The target is a glutaredoxin domain-containing protein from Paenibacillaceae, and the sequence shown may be a single domain of it. Glutaredoxins are small proteins that carry out thiol-disulfide exchange.

Target sequence: MSDINQTEPIRIYTIPTCSDCHFAKRYFNEKKIAFIEFNCEEDMKYAEEVLELTGKQIVPTIVIQEKVFIGFAENLNEISKLLQ

The binder is a nanobody of 125 residues, numbered sequentially along the chain rather than by an antibody scheme.

Starting binder sequence: QVQLVESGGGSVQAGGSLRLSCAASGSLSRFNSVGWFRQAPGKEREGVAALIVRDGSTYYANSVKGRFTVSLDNAKNTVYLQMNSLKPEDTALYYCAAQLLPAAGGDPFEGFSYWGQGTQVTVSA

The two are predicted to dock like this:
């Protein structure tokens, strides 16, 4: 199935108390990169989506195009290259 | 949704022991971690002990290692903190907490979002 938009926005799965999650959102906001946040504490289906995506329920989980990253800071080099 | 209720706080002389209990209103098996935090007057809340539900691994603040033990009784949905060799600097409001998902970066005391109301521990010299 095709989406309405050819370029999917970044999806980030988070919890409110996660500092790496805040780092990711700050990075995207400062670079004016659009993203959609899925708060796993607001709806358990988001935590189940993370499990389906990665096999691990770790936040942040970040989906950029078709690539999935577990954690932001440790993947920053690769993420920044994708977003250049 | 889980409710956490602490009990077992009180006053004790330095060198004494207390055991805190935390009863959960539902199964704790859905959580990655359960643990204990404390906040002394005028200080920030700090992690004390955490336990990974699936494998029983434990983590402790350096200030309590060797003196405090966290444990979980899955059948009773109850978390315990055994506190031995208590010191006046252990005086604080102690909170039970649960973590649904671990945060990347490996800090065992980050990402706790479900909290009890706290139980006071007072250690007199």
């Amino acid at each position: 199935m095709s989406d309405i938009n050819q370029t999917e926005p970044i999806r980030i799965y988070t919890i409110p108390t996660c500092s790496d999650c805040h780092f990711a959102k700050r990075y995207f906001n400062e670079k004016k990169i659009a993203f959609i946040e899925f708060n796993c504490e607001e709806d358990m289906k988001y935590a189940e989506e993370v499990l389906e995506l990665t096999g691990k329920q770790i936040v942040p989980t970040i989906v950029i195009q078709e690539k999935v990253f577990i954690g932001f800071a440790e993947n920053l080099n690769e993420i920044s290259k994708l977003l250049q | 949704q889980v409710q956490l209720v602490e009990s077992g706080g009180g006053s004790v002389q330095a060198g004494g022991s207390l055991r805190l209990s935390c009863a959960a209103s539902g199964s704790l098996s859905r959580f990655n971690s359960v643990g204990w935090f404390r906040q002394a007057p005028g200080k920030e809340r700090e992690g004390v002990a955490a336990l990974i539900v699936r494998d029983g691994s434990t983590y402790y603040a350096n200030s309590v290692k060797g003196r405090f033990t966290v444990s979980l009784d899955n059948a009773k949905n109850t978390v315990y903190l055994q506190m031995n060799s208590l010191k006046p600097e252990d005086t604080a409001l102690y909170y039970c907490a649960a973590q649904l998902l671990p945060a990347a970066g490996g800090d065992p005391f980050e990402g706790f979002s479900y909290w009890g109301q706290g139980t006071q521990v007072t250690v007199s010299a």

Every structure here, and every gain, loss or tie in binding, is a computational estimate, not a measurement.

The site on the target combines a greasy patch with polar edges. Met44 and Ala47 lie on a helix, with Cys40 and Glu41 in the loop before it. Another loop runs through Gln57, Ile58 and Val59, and a third holds Thr17, Cys18 and Ser19. The starting binder reaches them mostly through CDR3: Leu100 rests on Met44, Leu101 sits among Cys40, Ala47, Gln57 and Val59, and the backbones of Pro102 and Ala104 hydrogen-bond to that of Val59. Ser113 hydrogen-bonds to Thr17 and Glu41, and Glu110 to Ser19.

Each round changes the best design so far, and a mutation is carried forward only if the result is predicted to bind better.

### Round 1: P102K and A104Y

Problem: Two CDR3 residues change together, P102K and A104Y. Does the double variant lose affinity for the target?

Solution: No, it gains affinity, and by a large predicted margin; both mutations are carried forward. Pro102 packs on the target's Gln57 and Ile58, while Ala104 offers only its backbone bond to Val59. Lys102 now makes backbone hydrogen bonds with Gln57 and Val59. Tyr104 keeps the Val59 bond and adds packing on Ile58, Ile70, Gly71 and Glu74. In CDR1, Phe31 gains Met44 and Asn32 gains Gln57. The large aromatic ring probably helps by covering more surface, but the two mutations are not separated here.

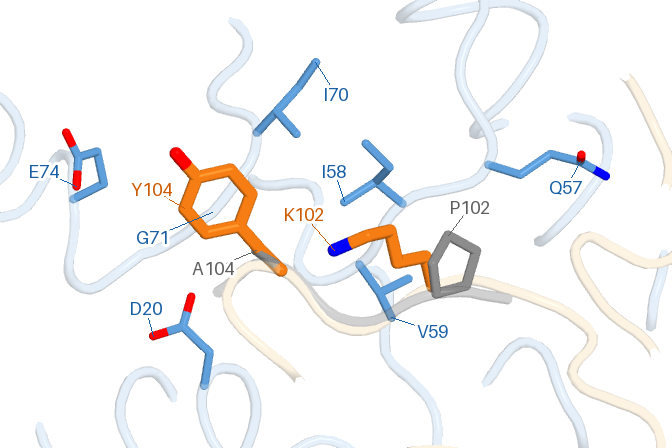
Close-up of P102K and A104Y, old side chains gray, new ones orange and target residues blue, including Gln57, Ile58, Val59, Ile70 and Glu74. Throughout, dashed lines are the polar contacts of just the one model drawn; a bond that most other predictions lack is treated as absent in the text.

### Round 2: F112R

Problem: True or false: compared with the best design so far, F112R in CDR3 changes binding to the target very little.

Solution: True, according to the prediction, so Phe112 stays. Phe112 only grazes the target's Thr17, and Arg112 finds no lasting contact at all. Even a swap from aromatic to charged seems to matter little where the side chain has almost nothing to touch.

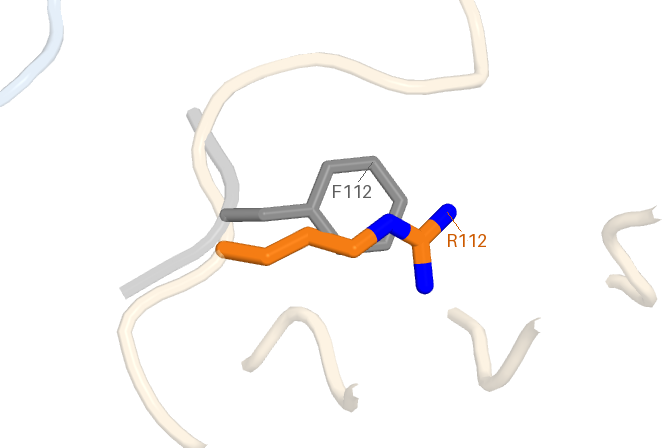
Close-up of F112R, with no target residue near enough to be drawn.

### Round 3: I52T

Problem: If you try I52T in CDR2, what outcome for binding do you anticipate?

Solution: An improvement is predicted, and Thr52 is carried forward. The contacts do not explain it: neither Ile52 nor Thr52 holds on to any target residue. Any benefit would have to be indirect, and nothing here shows how.

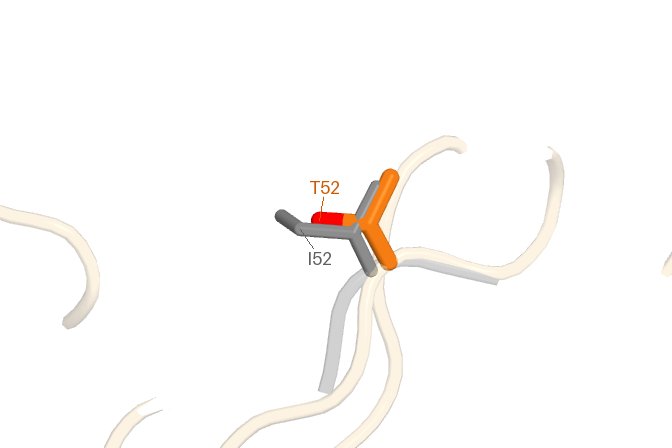
Close-up of I52T, with no target residue near enough to be drawn.

### Round 4: G111N

Problem: Determine whether the G111N variant, changed in CDR3, retains, exceeds or falls short of the binding of the best design so far.

Solution: It exceeds it, the model predicts, and Asn111 is carried forward. Gly111 has no side chain and merely brushes the target's Ile15, Thr17 and Glu41. Asn111 packs on Ile15 and hydrogen-bonds to both the side chain and the backbone of Thr17. A small polar side chain likely suits this polar spot.

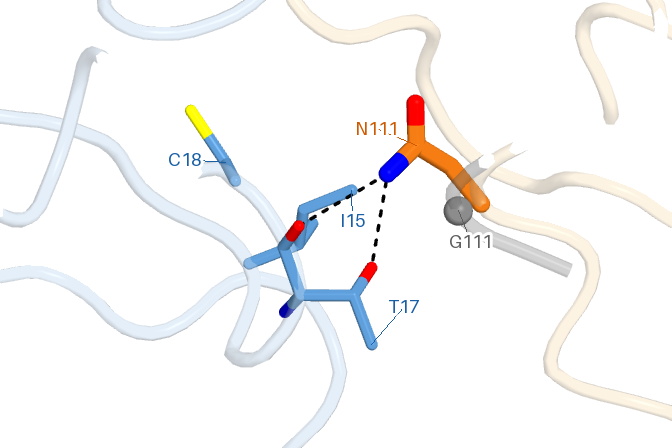
Close-up of G111N beside the target's Ile15, Thr17 and Cys18.

### Round 5: R54I and Y114G

Problem: R54I in CDR2 is paired with Y114G in CDR3. With both, is binding to the target tightened or loosened?

Solution: Loosened, and badly, by the look of the prediction; neither mutation is kept. Arg54 makes only passing contact with Leu51 and Gln57, and Ile54 does little more at Gly55. Tyr114 packs on Met44, whereas Gly114 touches nothing steadily. Phe31 also comes off Met44, and Leu100 off Cys40 and Glu41. Losing an aromatic side chain from a greasy patch is a plausible cause, though the pair is never split.

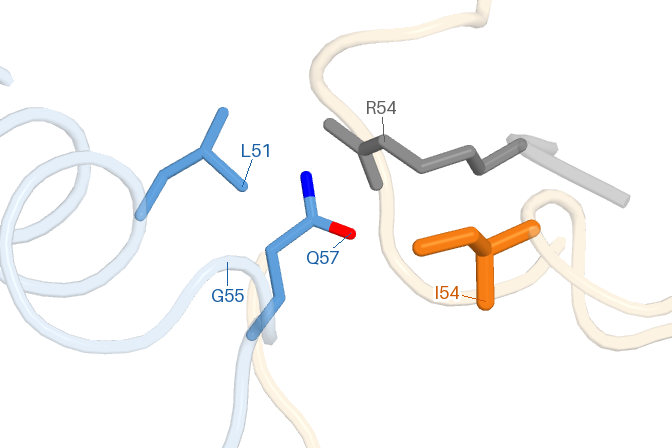
Close-up of R54I beside the target's Leu51, Gly55 and Gln57.

### Round 6: N32Y and Y104V

Problem: N32Y in CDR1 joins Y104V in CDR3. Is the pair an upgrade over the best design so far for binding?

Solution: No, it's predicted to be a sideways move, and Asn32 and Tyr104 stay. Tyr32 packs on the target's Gln57 just as Asn32 does. Val104 gives up Ile58, Ile70, Gly71 and Glu74, keeps the backbone bond to Val59 and picks up Pro60. The tie may mean Tyr104's wide contact is not essential, or that one change offsets the other.

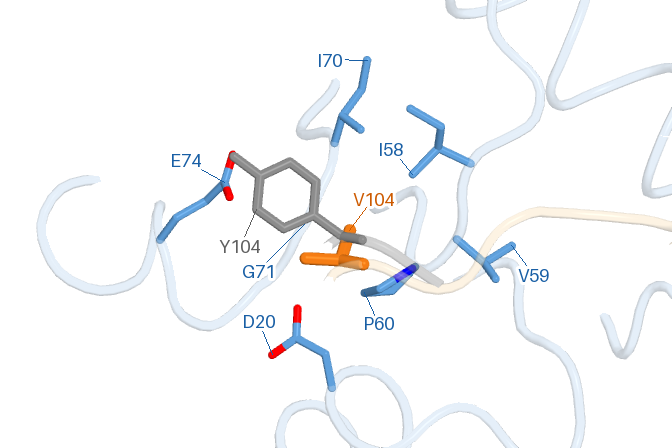
Close-up of Y104V near target residues including Ile58, Val59, Pro60, Ile70 and Glu74.

### Round 7: L101H

Problem: Does the L101H variant, altered in the middle of the CDR3 contact, lose affinity for the target?

Solution: Yes, much affinity is lost in the prediction, so Leu101 stays. Leu101 is nestled among the target's Ile15, Cys40, Ala47, Gln57 and Val59. With His101 the model cannot settle on a reliable placement, so its contacts are unknown. A more polar ring is probably a poor replacement for a greasy side chain in this pocket.

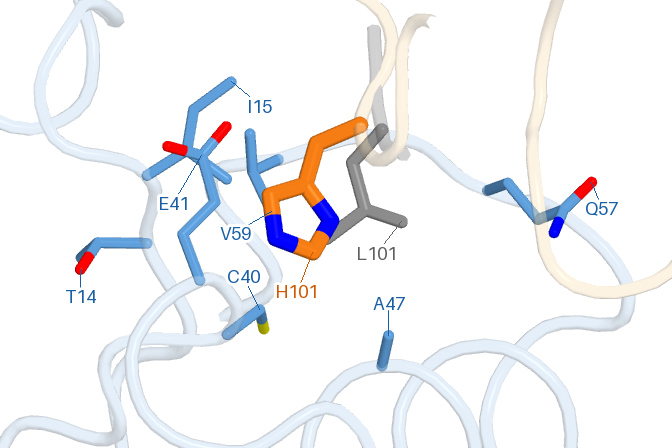
Close-up of L101H, laid onto the earlier design's pose, near target residues including Ile15, Cys40, Ala47, Gln57 and Val59.

### Round 8: S113R

Problem: True or false: compared with the best design so far, S113R in CDR3 changes binding to the target very little.

Solution: False; binding is predicted to deteriorate, and Ser113 stays. Ser113 hydrogen-bonds to the target's Glu41. Arg113 forms a salt bridge with that same residue, an apparently good match of charges. Yet Phe31 loses Met44, and Leu100 loses Cys40 and Glu41. The new charge pair perhaps fails to repay that lost packing.

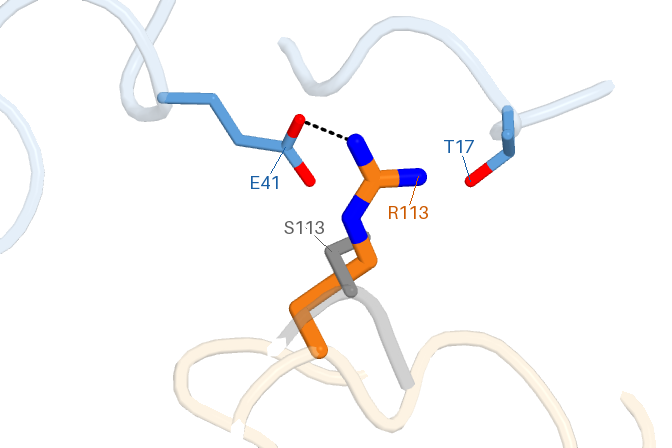
Close-up of S113R beside the target's Thr17 and Glu41.

### Round 9: N32I and L101V

Problem: If you try N32I in CDR1 together with L101V in CDR3, what outcome for binding do you anticipate?

Solution: A steep decline is predicted, and neither mutation is kept. Oddly, Ile32 still packs on Gln57, and Val101 touches the same five target residues as Leu101. The visible loss is at Leu100, which leaves Cys40 and Glu41. Valine is smaller than leucine and may fill the pocket less well, but the blame cannot be divided between the two.

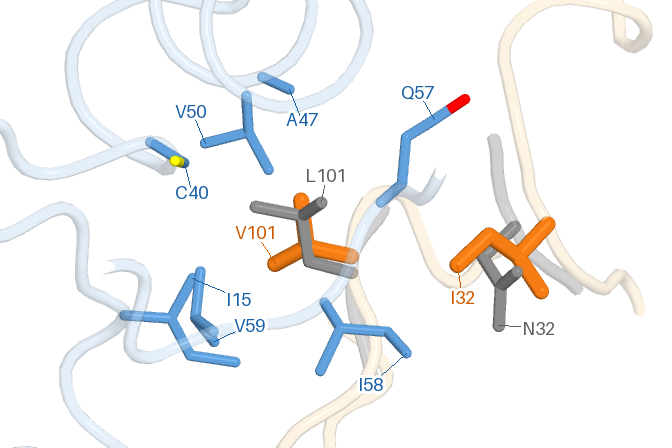
Close-up of N32I and L101V near target residues including Ile15, Cys40, Ala47, Gln57 and Val59.

### Round 10: N32A

Problem: Determine whether the N32A variant, a single change in CDR1, retains, exceeds or falls short of the binding of the best design so far.

Solution: It falls short of it, the model predicts, so Asn32 stays. Both Asn32 and Ala32 pack on the target's Gln57, and Arg54 even joins them there. Alanine is smaller and nonpolar, so it probably makes a weaker partner for a polar glutamine.

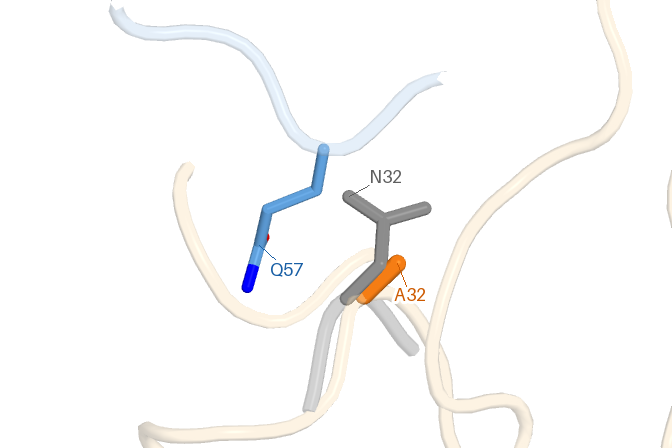
Close-up of N32A beside the target's Gln57.

### Round 11: K102Y

Problem: With K102Y in CDR3, is binding to the target tightened or loosened?

Solution: Loosened, by the look of the prediction, and Lys102 stays. Tyr102 keeps the backbone hydrogen bonds with Gln57 and Val59 and adds packing on Ile58. Meanwhile Asn111 loses its bond to the backbone of Thr17. That loss may contribute, but the contacts at position 102 itself do not account for the decline.

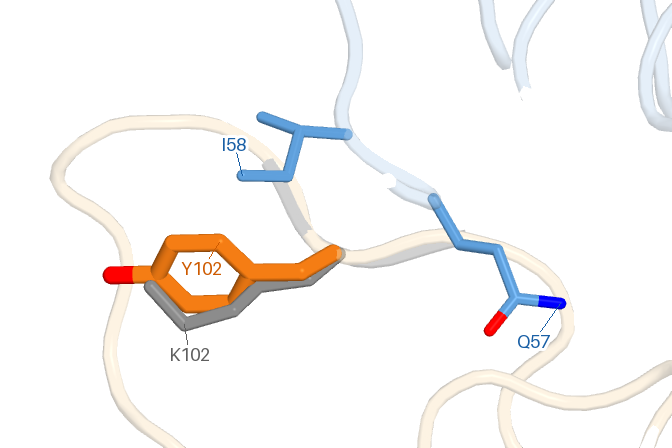
Close-up of K102Y beside the target's Gln57 and Ile58.

### Round 12: L101K

Problem: Is L101K, again in the middle of CDR3, an upgrade over the best design so far for binding?

Solution: No, it's a severe downgrade in the prediction, and Leu101 stays. The leucine's packing against Ile15, Cys40, Ala47, Gln57 and Val59 has no dependable successor, because the model finds no trustworthy placement for this variant. A positive charge is likely unwelcome in such a greasy setting.

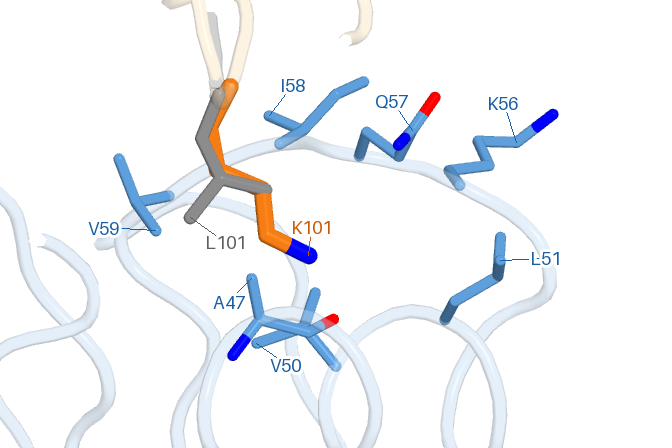
Close-up of L101K, laid onto the earlier design's pose, near target residues including Ala47, Val50, Leu51, Gln57 and Val59.

### Round 13: S113T

Problem: Does the S113T variant, one methyl group larger in CDR3, lose affinity for the target?

Solution: Yes, affinity is predicted to be lost, and Ser113 stays. Ser113's hydrogen bond to Glu41 dwindles to a glancing contact with Thr113. Leu100 also leaves Cys40 and Glu41, and Asn111 loses the backbone of Thr17. Even this small increase in bulk seems to be poorly tolerated.

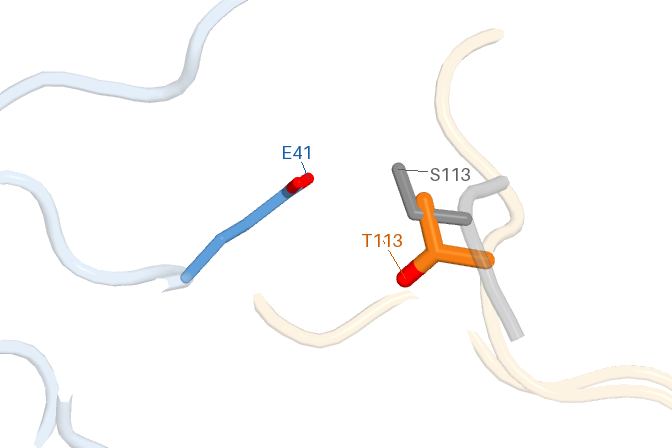
Close-up of S113T beside the target's Glu41.

### Round 14: L100M and A103L

Problem: L100M and A103L come together in CDR3. True or false: compared with the best design so far, they change binding to the target very little.

Solution: False; binding is predicted to deteriorate sharply, and neither is kept. Leu100 packs on Cys40, Glu41, Met44 and Ala47, but Met100 keeps only Met44, adding a backbone hydrogen bond to Gln57. Leu103 holds Ala103's contact with Cys18 and gains Ile15, which Leu101 gives up. The larger residue at 103 may crowd its neighbor, though the pair leaves this open.

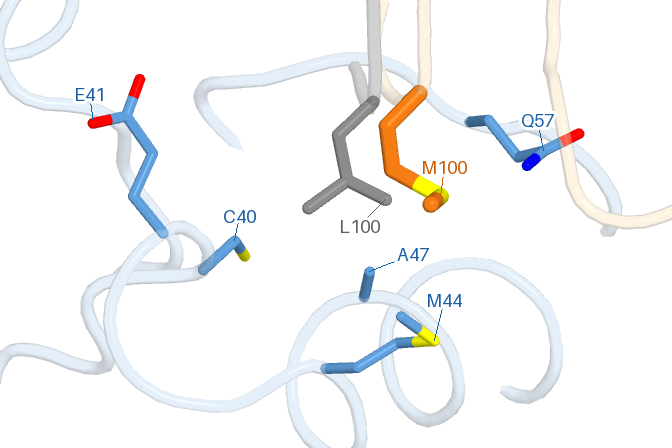
Close-up of L100M near target residues including Cys40, Glu41, Met44 and Ala47.

### Round 15: L100I

Problem: If you try L100I in CDR3, what outcome for binding do you anticipate?

Solution: A large decline is predicted, so Leu100 stays. Ile100 keeps Met44 and Ala47 but lets go of Cys40 and Glu41, and Tyr114 comes off Met44. Isoleucine is as greasy as leucine and the same size, so side-chain shape is the likely issue.

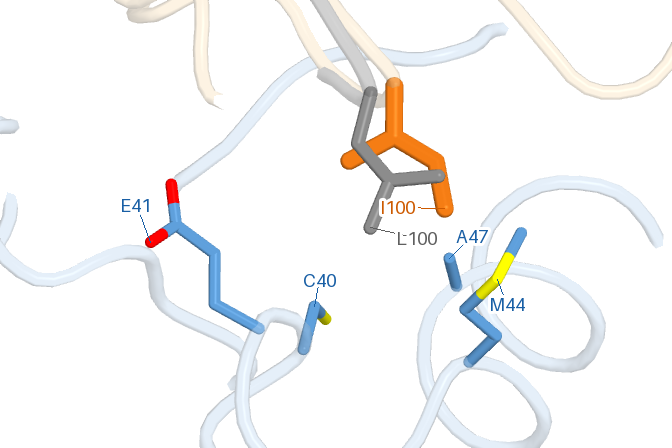
Close-up of L100I beside the target's Cys40, Glu41, Met44 and Ala47.

### Round 16: L101Q

Problem: Determine whether the L101Q variant retains, exceeds or falls short of the binding of the best design so far.

Solution: It falls far short of it in the prediction, and Leu101 stays. Once more the leucine's five packing partners are left without a reliable replacement, since the model gives no firm placement for Gln101. Glutamine has no charge, so polarity alone may be enough to spoil this position.

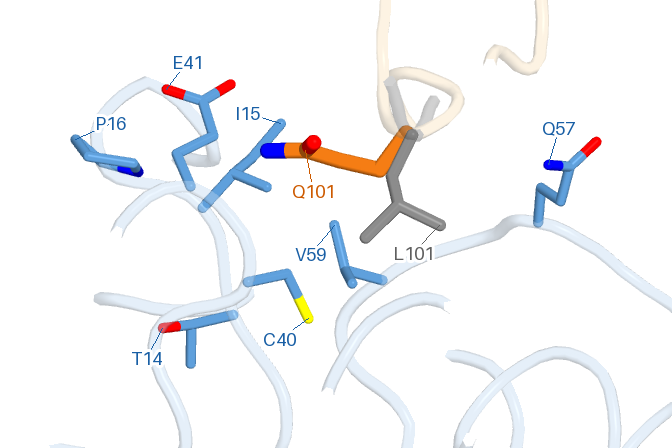
Close-up of L101Q, laid onto the earlier design's pose, near target residues including Ile15, Cys40, Gln57 and Val59.

### Round 17: L101F

Problem: With L101F, is binding to the target tightened or loosened?

Solution: Loosened, by the look of the prediction, and Leu101 stays. Phe101 keeps all of leucine's partners and adds Val50 and Ile58. However, Leu100 leaves Cys40 and Glu41, and Phe31 leaves Met44. The bulkier ring probably gains its contacts at its neighbors' expense.

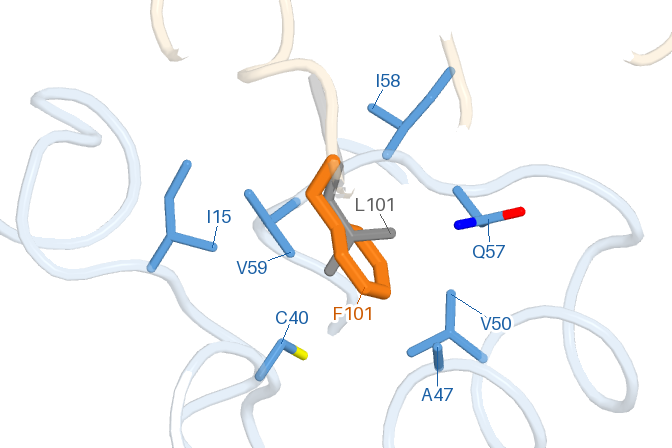
Close-up of L101F near target residues including Ile15, Cys40, Ala47, Val50 and Val59.

### The final design

The best design overall is the one reached in round 4. It carries I52T, P102K, A104Y and G111N, and is predicted to bind far better than the start.

Final binder sequence: QVQLVESGGGSVQAGGSLRLSCAASGSLSRFNSVGWFRQAPGKEREGVAALTVRDGSTYYANSVKGRFTVSLDNAKNTVYLQMNSLKPEDTALYYCAAQLLKAYGGDPFENFSYWGQGTQVTVSA

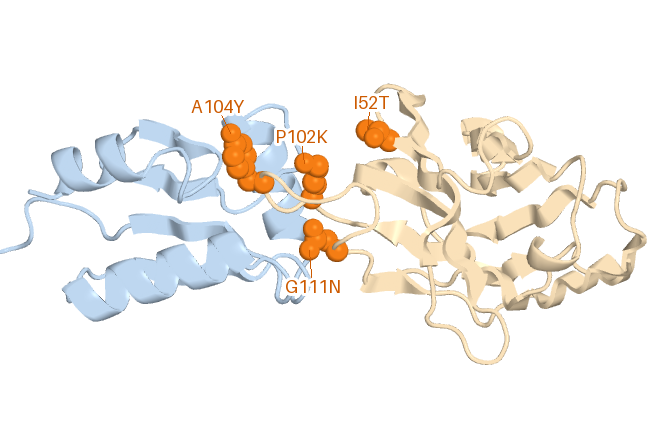
The whole final complex, target pale blue and binder pale orange, with the side chains that differ from the start as orange spheres.

### What this target wants from a binder

The predictions favor a greasy core made by two CDR3 leucines. Leu101 belongs among Ile15, Cys40, Ala47, Gln57 and Val59; polar or charged replacements fare very badly, phenylalanine does worse than leucine, and valine fails in a pair. Leu100 belongs over Cys40, Glu41, Met44 and Ala47, where even isoleucine is a poor substitute. Aromatic Phe31 and Tyr114 support this patch at Met44, though Tyr114 is only tested alongside another change.

Around the core, small polar side chains do well: Asn111 at Thr17, Ser113 at Glu41 and Asn32 at Gln57. At 113, both a slightly larger residue and a charged one are predicted to weaken binding.

Lys102 is favored over tyrosine, while its backbone bonds Gln57 and Val59. Tyr104 arrives with a large gain shared with Lys102, but valine there, paired with N32Y, gives a tie, so its value is unsettled. Position 112 looks tolerant, and Thr52 helps for reasons the contacts do not show.

The main things to avoid are polarity at 101, changes of shape at 100, and new contacts that pull the leucines off their patch.